# Mutating a nanobody against Tetratricopeptide TPR_4

The target is Tetratricopeptide TPR_4, from Micrococcales.

Target sequence: MPTRLHKQVGKTKVAAMSQSDVSPENPAQLAEASVRRAVDALQQGAGQYDGSAVEAMKQARAFFNSQNLYAQAATCAMNLGDHFWKKEDITRANDYYEAARNEFALADLDRQTADATMNLAMVLWKEGDLGRARTLYLEALNFFTSQSLDHDMASVKVSLGGVHESAGEHDLALAAYRDALAYYEKHDNAKRVDQCRAGIGRVLLYDDKFDDAEPYFTAASTGFKDREETKQYGDCLVALADIYHAQGRNDDARRTFEEARRVFAIK

Starting nanobody, numbered sequentially along the chain: EVQLVESGGGLVQAGGSLGLSCSASGLTFSRYAMGWYRQAPGKQREFVARIFRGGFTDYADTVKGRFTISRDNAKNTVYLQMNSLKPEDTAVYYCSSNLYLRPDYWGQGTLVTVSS

Predicted starting complex, target first:
Amino acid sequence: MPTRLHKQVGKTKVAAMSQSDVSPENPAQLAEASVRRAVDALQQGAGQYDGSAVEAMKQARAFFNSQNLYAQAATCAMNLGDHFWKKEDITRANDYYEAARNEFALADLDRQTADATMNLAMVLWKEGDLGRARTLYLEALNFFTSQSLDHDMASVKVSLGGVHESAGEHDLALAAYRDALAYYEKHDNAKRVDQCRAGIGRVLLYDDKFDDAEPYFTAASTGFKDREETKQYGDCLVALADIYHAQGRNDDARRTFEEARRVFAIK
Amino acid sequence: EVQLVESGGGLVQAGGSLGLSCSASGLTFSRYAMGWYRQAPGKQREFVARIFRGGFTDYADTVKGRFTISRDNAKNTVYLQMNSLKPEDTAVYYCSSNLYLRPDYWGQGTLVTVSS
Repeated sequence: MPTRLHKQVGKTKVAAMSQSDVSPENPAQLAEASVRRAVDALQQGAGQYDGSAVEAMKQARAFFNSQNLYAQAATCAMNLGDHFWKKEDITRANDYYEAARNEFALADLDRQTADATMNLAMVLWKEGDLGRARTLYLEALNFFTSQSLDHDMASVKVSLGGVHESAGEHDLALAAYRDALAYYEKHDNAKRVDQCRAGIGRVLLYDDKFDDAEPYFTAASTGFKDREETKQYGDCLVALADIYHAQGRNDDARRTFEEARRVFAIK
Repeated sequence: EVQLVESGGGLVQAGGSLGLSCSASGLTFSRYAMGWYRQAPGKQREFVARIFRGGFTDYADTVKGRFTISRDNAKNTVYLQMNSLKPEDTAVYYCSSNLYLRPDYWGQGTLVTVSS
């Protein structure tokens, strides 16, 4: 997350200028106008911007880079990455998150570099570049480990679990999910606990380890039900029904599947 | 790379029948739930039918008794047999695959037009 300080610096730089003080279409004044629009968009947006704001951020980023203001350039790039990610333009999200990672590194902002590295890894995972996604998540994990940032380490391990799972590296996926699970249990984060349980259960179920998978889905389904996360609850019930069926527990399978149907029917 | 490729769409008269198929590659097909969704012009994509790994099936109320989903794990293919077709069944039909709480994979869709 970019700090309020670099937003404030960009705002301060732009806010000192008024339209009455300048001649139109001067290149320096156009750059400052673009920075002003970019700062305004960053303060108002949640990672999704109109076309005018997008162009202002591109122009502001170019200006910031020309002035060796790499932290400010990287902030623009990170937000452009977020914008294109939300629009499902994965190619541009990739390009901008990589730029943000490089520009934060040029600014020697190690935390922000790790954050951009995480975002780039996420995009690479979506594109199916599992090898590079894994490498970048491991880089972020090494940084968070070096800083003893246990919460961030656990968050990365959830992502690593998913990437390992996608790559068919099931022992590594289980190890990462179990480490994250232990952390979130200790810190009473029920939602993340059930996310880890579902991940472990899914890997075990994929490998036909039905008896081992069952308690993970049972526990996760209870949590999803209690929090009224209806879609996730229904998905757990289907997983349990498939487990019961594979175990020859036909009455349990049928009853569990019928409950899943009722859950999916809720409007 | 996971690919889902639908086939079998076309024009059919009301009351007629049509069979769709979806071939899957790039995944271990037997591990996945497979489904069919549809999107009529100007409407949201809606659920039609699903078949789970264990063979359980689920249908939208609007198609129960008329549509049948089945799968052939040896051929990596899921089928949708559509009988007693109505003009309101006109839509682009999409194949999907799901692995418990993971995002779905989607096909490109095949157009079914039911004329009155």

Every structure and outcome here comes from comparing computed models, and none has been measured.

1. The first mutant changes the nanobody's arginine 31 to threonine, phenylalanine 56 to tyrosine, tyrosine 100 to phenylalanine and leucine 101 to tryptophan, and is predicted to weaken binding greatly. In CDR1, Arg31 forms a salt bridge with target Asp208 and a hydrogen bond to the backbone of target Tyr206, while the short, neutral threonine makes no lasting contact. In CDR3, Phe100 lacks the hydroxyl that presumably bonded to target Asp242. The pose shifts, Trp101 leaves target Gln232 and Asp235, and Tyr56 in CDR2 keeps only Phe257 of its former target partners. Any of these losses could matter, and the starting design remains the incumbent.

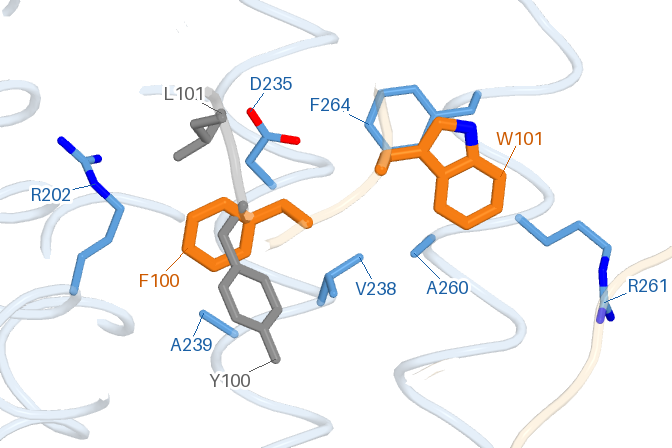
Tyrosine 100 to phenylalanine and leucine 101 to tryptophan near target Arg202, Val238 and Phe264, with old side chains gray, new ones orange and target residues blue. The close-ups each come from a single predicted structure, whose polar contacts are dashed; a bond that most other predictions lack is treated as absent in the text.

2. Changing arginine 31 and threonine 57 both to phenylalanine ranks far worse. The model cannot place this mutant reliably, so there are no new contacts to read. A phenyl ring cannot replace the salt bridge to target Asp208, which may contribute, but the mutation in CDR2 could also be responsible.

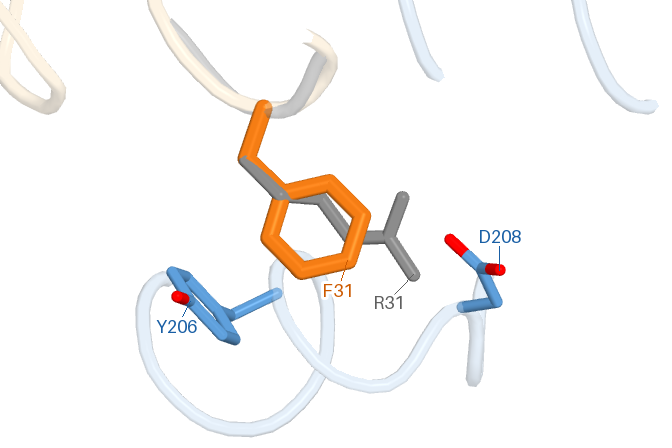
Arginine 31 to phenylalanine, overlaid on the earlier pose beside target Tyr206 and Asp208.

3. Arginine 31 to lysine with aspartate 58 to leucine is predicted to be harmless, though no improvement. Lysine is also long and positive, and it preserves the bonds to target Tyr206 and Asp208. In CDR2, position 58 trades its salt bridge with target Arg261 for packing against target Arg254 and Phe257, in a different pose. The incumbent stays.

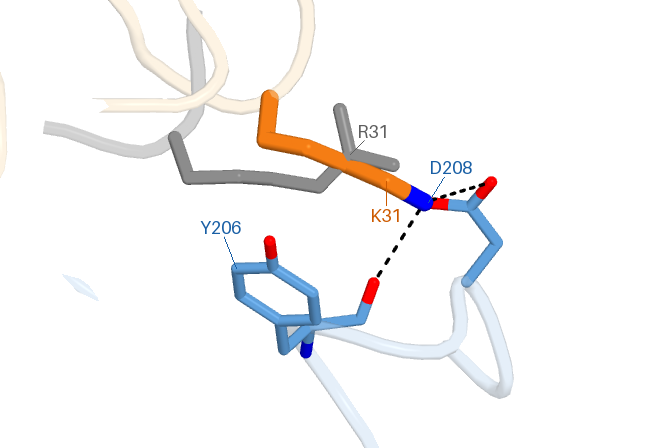
Arginine 31 to lysine, with target Tyr206 and Asp208.

4. Phenylalanine 52 to tyrosine and leucine 99 to phenylalanine are together expected to enhance affinity. Both keep their target partners: Val238 and Phe257 for position 52 in CDR2, Arg202 and Tyr206 for position 99 in CDR3. The larger side chains may fit these surfaces more fully, although neither is tested alone. Elsewhere, the nanobody's Leu101 gains a backbone hydrogen bond to target Asp235, while its Gly54 loses one to target Asp242. This mutant becomes the incumbent.

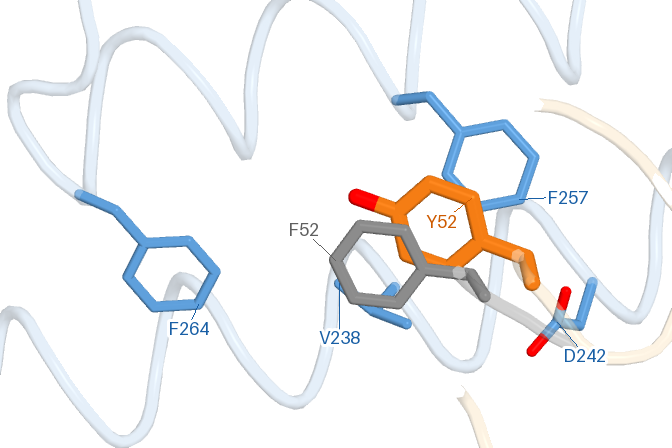
Phenylalanine 52 to tyrosine among target Val238, Asp242, Phe257 and Phe264.

5. The next mutant combines arginine 31 to lysine, alanine 33 to serine, methionine 34 to tyrosine and aspartate 58 to leucine, and is predicted to strengthen binding. Lys31 preserves the arginine's contacts, and Leu58 replaces a salt bridge with packing on target Arg261 and Phe264, whose ring suits a nonpolar neighbor. The nanobody's Gly54 recovers its bond to target Asp242, and its Arg53 now rests on target Phe210. Ser33 and Tyr34 have no persistent contact with the target, so any effect of theirs is probably indirect. Because the lysine and leucine brought no gain in mutant 3, the benefit may depend on the surrounding sequence. All four mutations carry forward into the new incumbent.

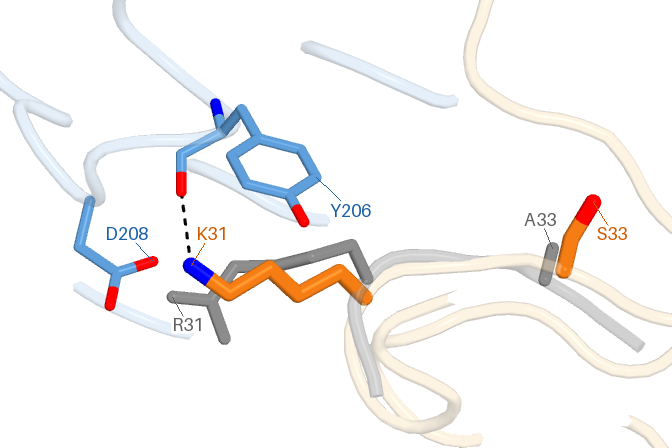
Arginine 31 to lysine and alanine 33 to serine, shown with target Tyr206 and Asp208.

6. Tyrosine 52 to leucine plus phenylalanine 56 to methionine is predicted to be harmful. The contacts offer little explanation: Leu52 still meets target Val238 and Phe257, Met56 still meets target Ala253, Arg254 and Phe257, and each even extends its reach. Flat, rigid rings may simply fit around the target's Phe257 better than these aliphatic chains do. The incumbent is unchanged.

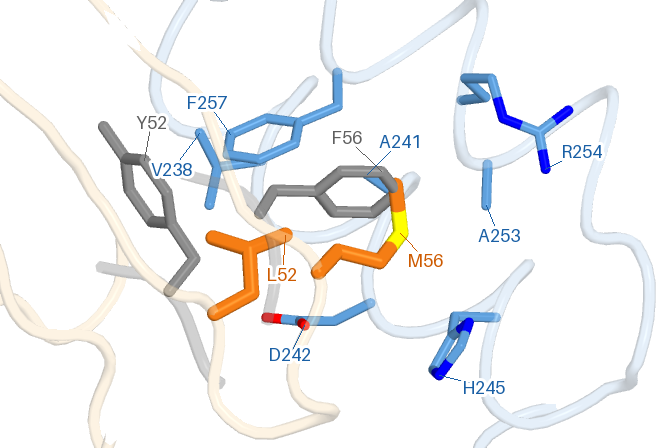
Tyrosine 52 to leucine and phenylalanine 56 to methionine, near target Val238, His245, Ala253, Arg254 and Phe257.

7. With phenylalanine 99 to isoleucine and leucine 101 to phenylalanine, the design ranks about level with the incumbent. Ile99 keeps target Arg202 and Tyr206. Phe101 retains the leucine's partners and also reaches target Ala198, Phe217 and Phe224, a hydrophobic patch that should welcome a ring. The extra packing brings no net gain, perhaps because the smaller residue at 99 offsets it. Neither mutation is kept.

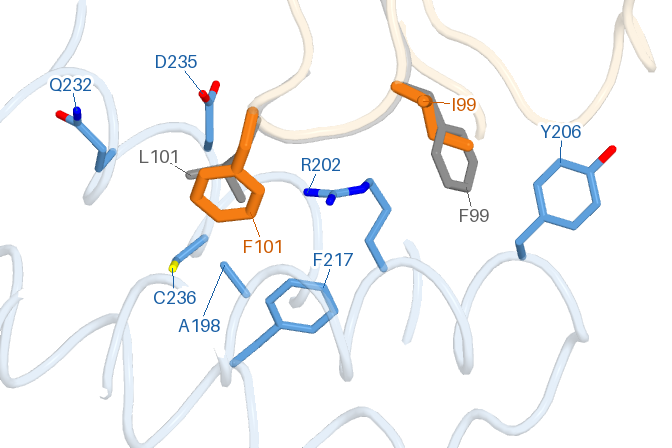
Phenylalanine 99 to isoleucine and leucine 101 to phenylalanine, with target Arg202, Tyr206, Ala198, Phe217 and Asp235.

8. Turning phenylalanine 56 and phenylalanine 99 both into leucine is expected to reduce affinity sharply, and no dependable pose emerges. Leucine at 99 gave a workable interface in the starting design, so suspicion falls more on position 56, where the ring lay against target Ala253, Arg254 and Phe257. That remains an inference, since the two change together.

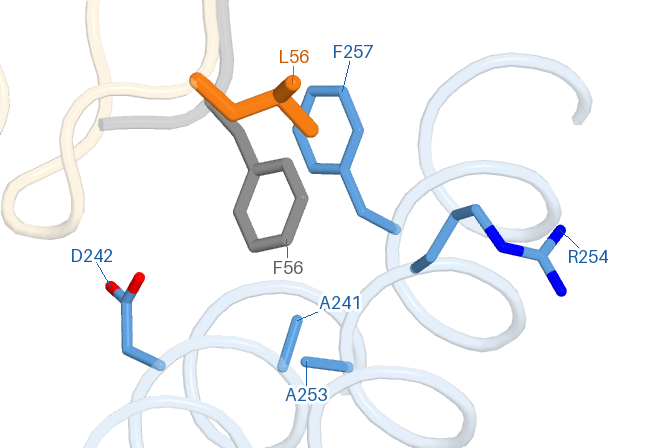
Phenylalanine 56 to leucine, superimposed on the earlier pose by target Ala253, Arg254 and Phe257.

9. Threonine 28 to aspartate, phenylalanine 56 to leucine, leucine 101 to arginine and arginine 102 to asparagine give a mutant that ranks far worse. Asp28 loses the threonine's hydrogen bond from CDR1 to target Tyr206, and Leu56 holds only target Phe257. Arg101 abandons the leucine's site for a salt bridge with target Glu165, which also puts it near the like charge of target Arg202. Asn102 gives up packing on target Trp125 and Arg202. The new salt bridge apparently cannot make up for so much lost contact.

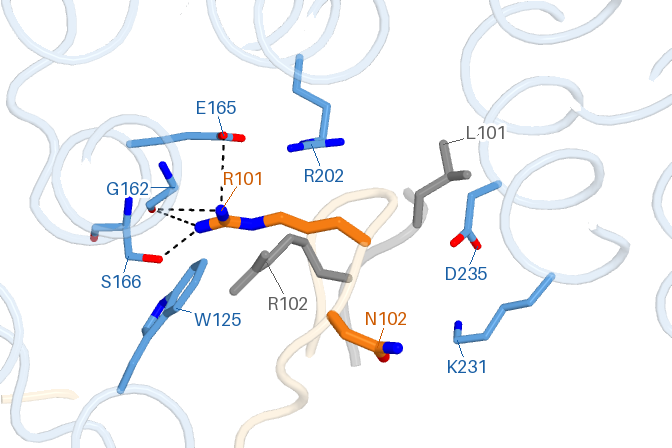
Leucine 101 to arginine and arginine 102 to asparagine, around target Trp125, Glu165, Arg202 and Asp235.

10. Threonine 28 to leucine alongside tyrosine 52 to glutamine is predicted to weaken binding. Leucine has no hydroxyl to offer target Tyr206 and only grazes it. Gln52 gains a hydrogen bond to target Asp242 but leaves target Val238, and the nanobody's Gly54 loses its own bond to that aspartate. A polar side chain may be a poor exchange for a ring on this partly hydrophobic surface.

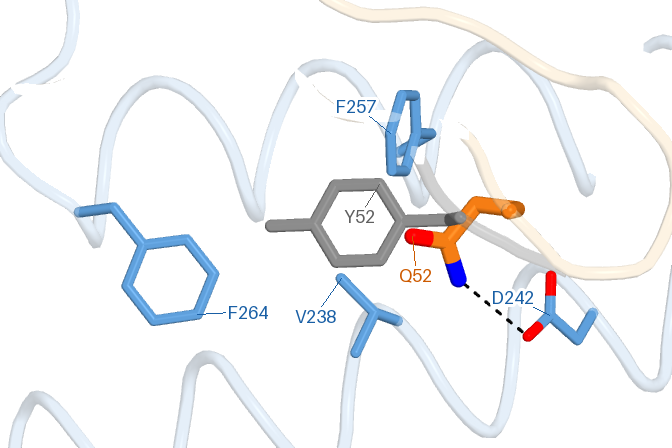
Tyrosine 52 to glutamine, with target Val238, Asp242, Phe257 and Phe264.

11. The pairing of leucine 58 to glutamine and tyrosine 100 to histidine ranks worse. Gln58 lets go of target Arg261 and merely brushes target Phe264. Tyr100 spanned target Arg202, Leu205, Val238 and Ala239 and hydrogen bonded to Asp242, whereas His100 keeps only Arg202. Histidine is probably too short and polar to cover that stretch, though both mutations shed packing.

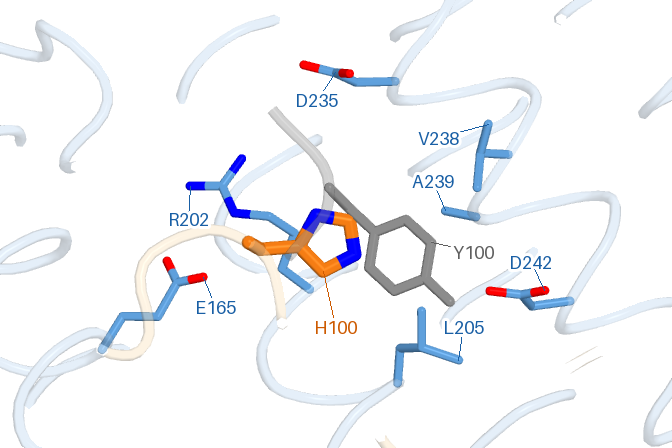
Tyrosine 100 to histidine, among target Arg202, Leu205, Val238, Ala239 and Asp242.

12. Tyrosine 32 to glutamate, tyrosine 52 to phenylalanine, phenylalanine 56 to leucine and arginine 102 to serine are jointly expected to reduce affinity. The nanobody sits differently, with Phe52 and Leu56 both leaving target Phe257 for the region around target His245. Glu32 loses a faint contact with target Tyr206, and Ser102 no longer lies against target Trp125 and Arg202. With the whole pose changed, no single mutation can be blamed.

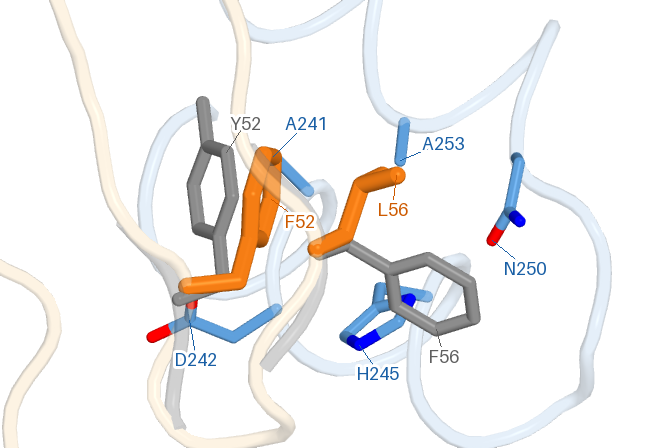
Tyrosine 52 to phenylalanine and phenylalanine 56 to leucine near target Asp242, His245 and Ala253, with the old nanobody overlaid on the new pose.

13. A mutant carrying arginine 53 to proline, glycine 54 to aspartate, phenylalanine 56 to tyrosine and arginine 102 to tyrosine is predicted to be very harmful. Its placement is too uncertain to interpret, but the incumbent suggests possible causes. Proline cannot reproduce the salt bridge from Arg53 in CDR2 to target Asp208, or its hydrogen bond to the backbone of target Leu205. Aspartate at 54 would also bring a negative charge close to target Asp242.

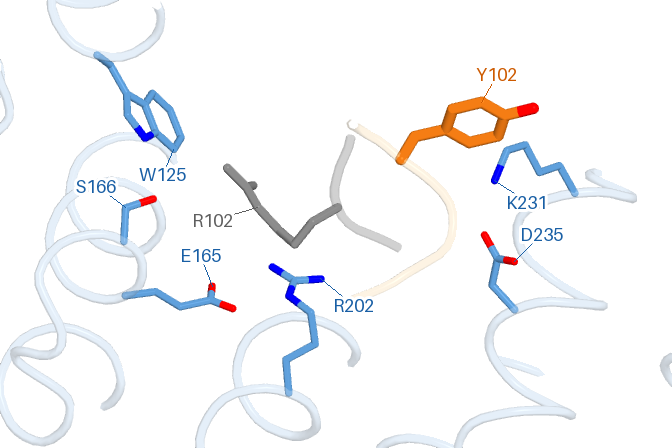
Arginine 102 to tyrosine, placed on the earlier pose near target Trp125, Glu165 and Arg202.

14. Lysine 31 to arginine, phenylalanine 56 to glycine, threonine 57 to lysine and leucine 101 to isoleucine together rank far worse. Arg31 makes the same contacts as the lysine, and Lys57 gains a backbone hydrogen bond to target Arg261. However, Gly56 has no side chain to fill the ring's place, and Ile101 leaves target Gln232, Asp235 and Cys236. Lost packing at these two positions is the likeliest explanation, and the incumbent stands.

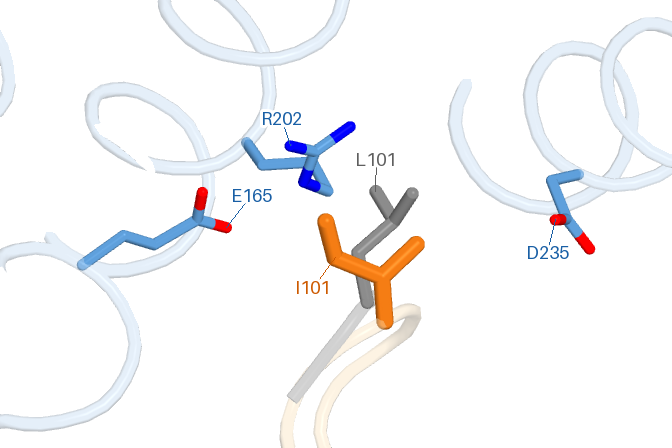
Leucine 101 to isoleucine with target Glu165, Arg202 and Asp235, the old nanobody superimposed on the new pose.

The best design overall is mutant 5, which ranks far better than the start and has a confidently modelled interface. It carries Tyr52 and Phe99 from mutant 4, plus Lys31, Ser33, Tyr34 and Leu58.

Final sequence: EVQLVESGGGLVQAGGSLGLSCSASGLTFSKYSYGWYRQAPGKQREFVARIYRGGFTLYADTVKGRFTISRDNAKNTVYLQMNSLKPEDTAVYYCSSNFYLRPDYWGQGTLVTVSS

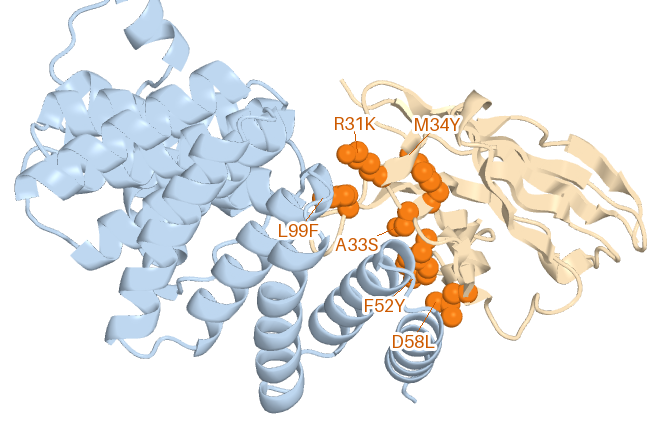
The final complex, with the target pale blue, the nanobody pale orange and side chains that differ from the start as orange spheres.

Against this target, the predictions favor long, positive side chains at nanobody positions 31 and 53, facing target Asp208; either lysine or arginine serves at 31. Threonine at 28 supplies a hydrogen bond to target Tyr206, and glycine at 54 offers its backbone to target Asp242. Around target Phe257, the models prefer tyrosine at 52 and phenylalanine at 56, with leucine at 58 beside target Arg261 and Phe264. Every mutant that replaces Phe56 ranks worse, although none changes it alone.

In CDR3, the predictions favor a hydrophobic residue at 99 against target Arg202 and Tyr206, and tyrosine at 100 to combine broad packing with a bond to target Asp242. Leucine or phenylalanine fits at 101, and arginine at 102 packs on target Trp125 despite the nearby positive charge of target Arg202. The models argue against removing the positive charges that face target Asp208, shrinking the rings at 52, 56 and 100, or trading broad packing for a new polar bond.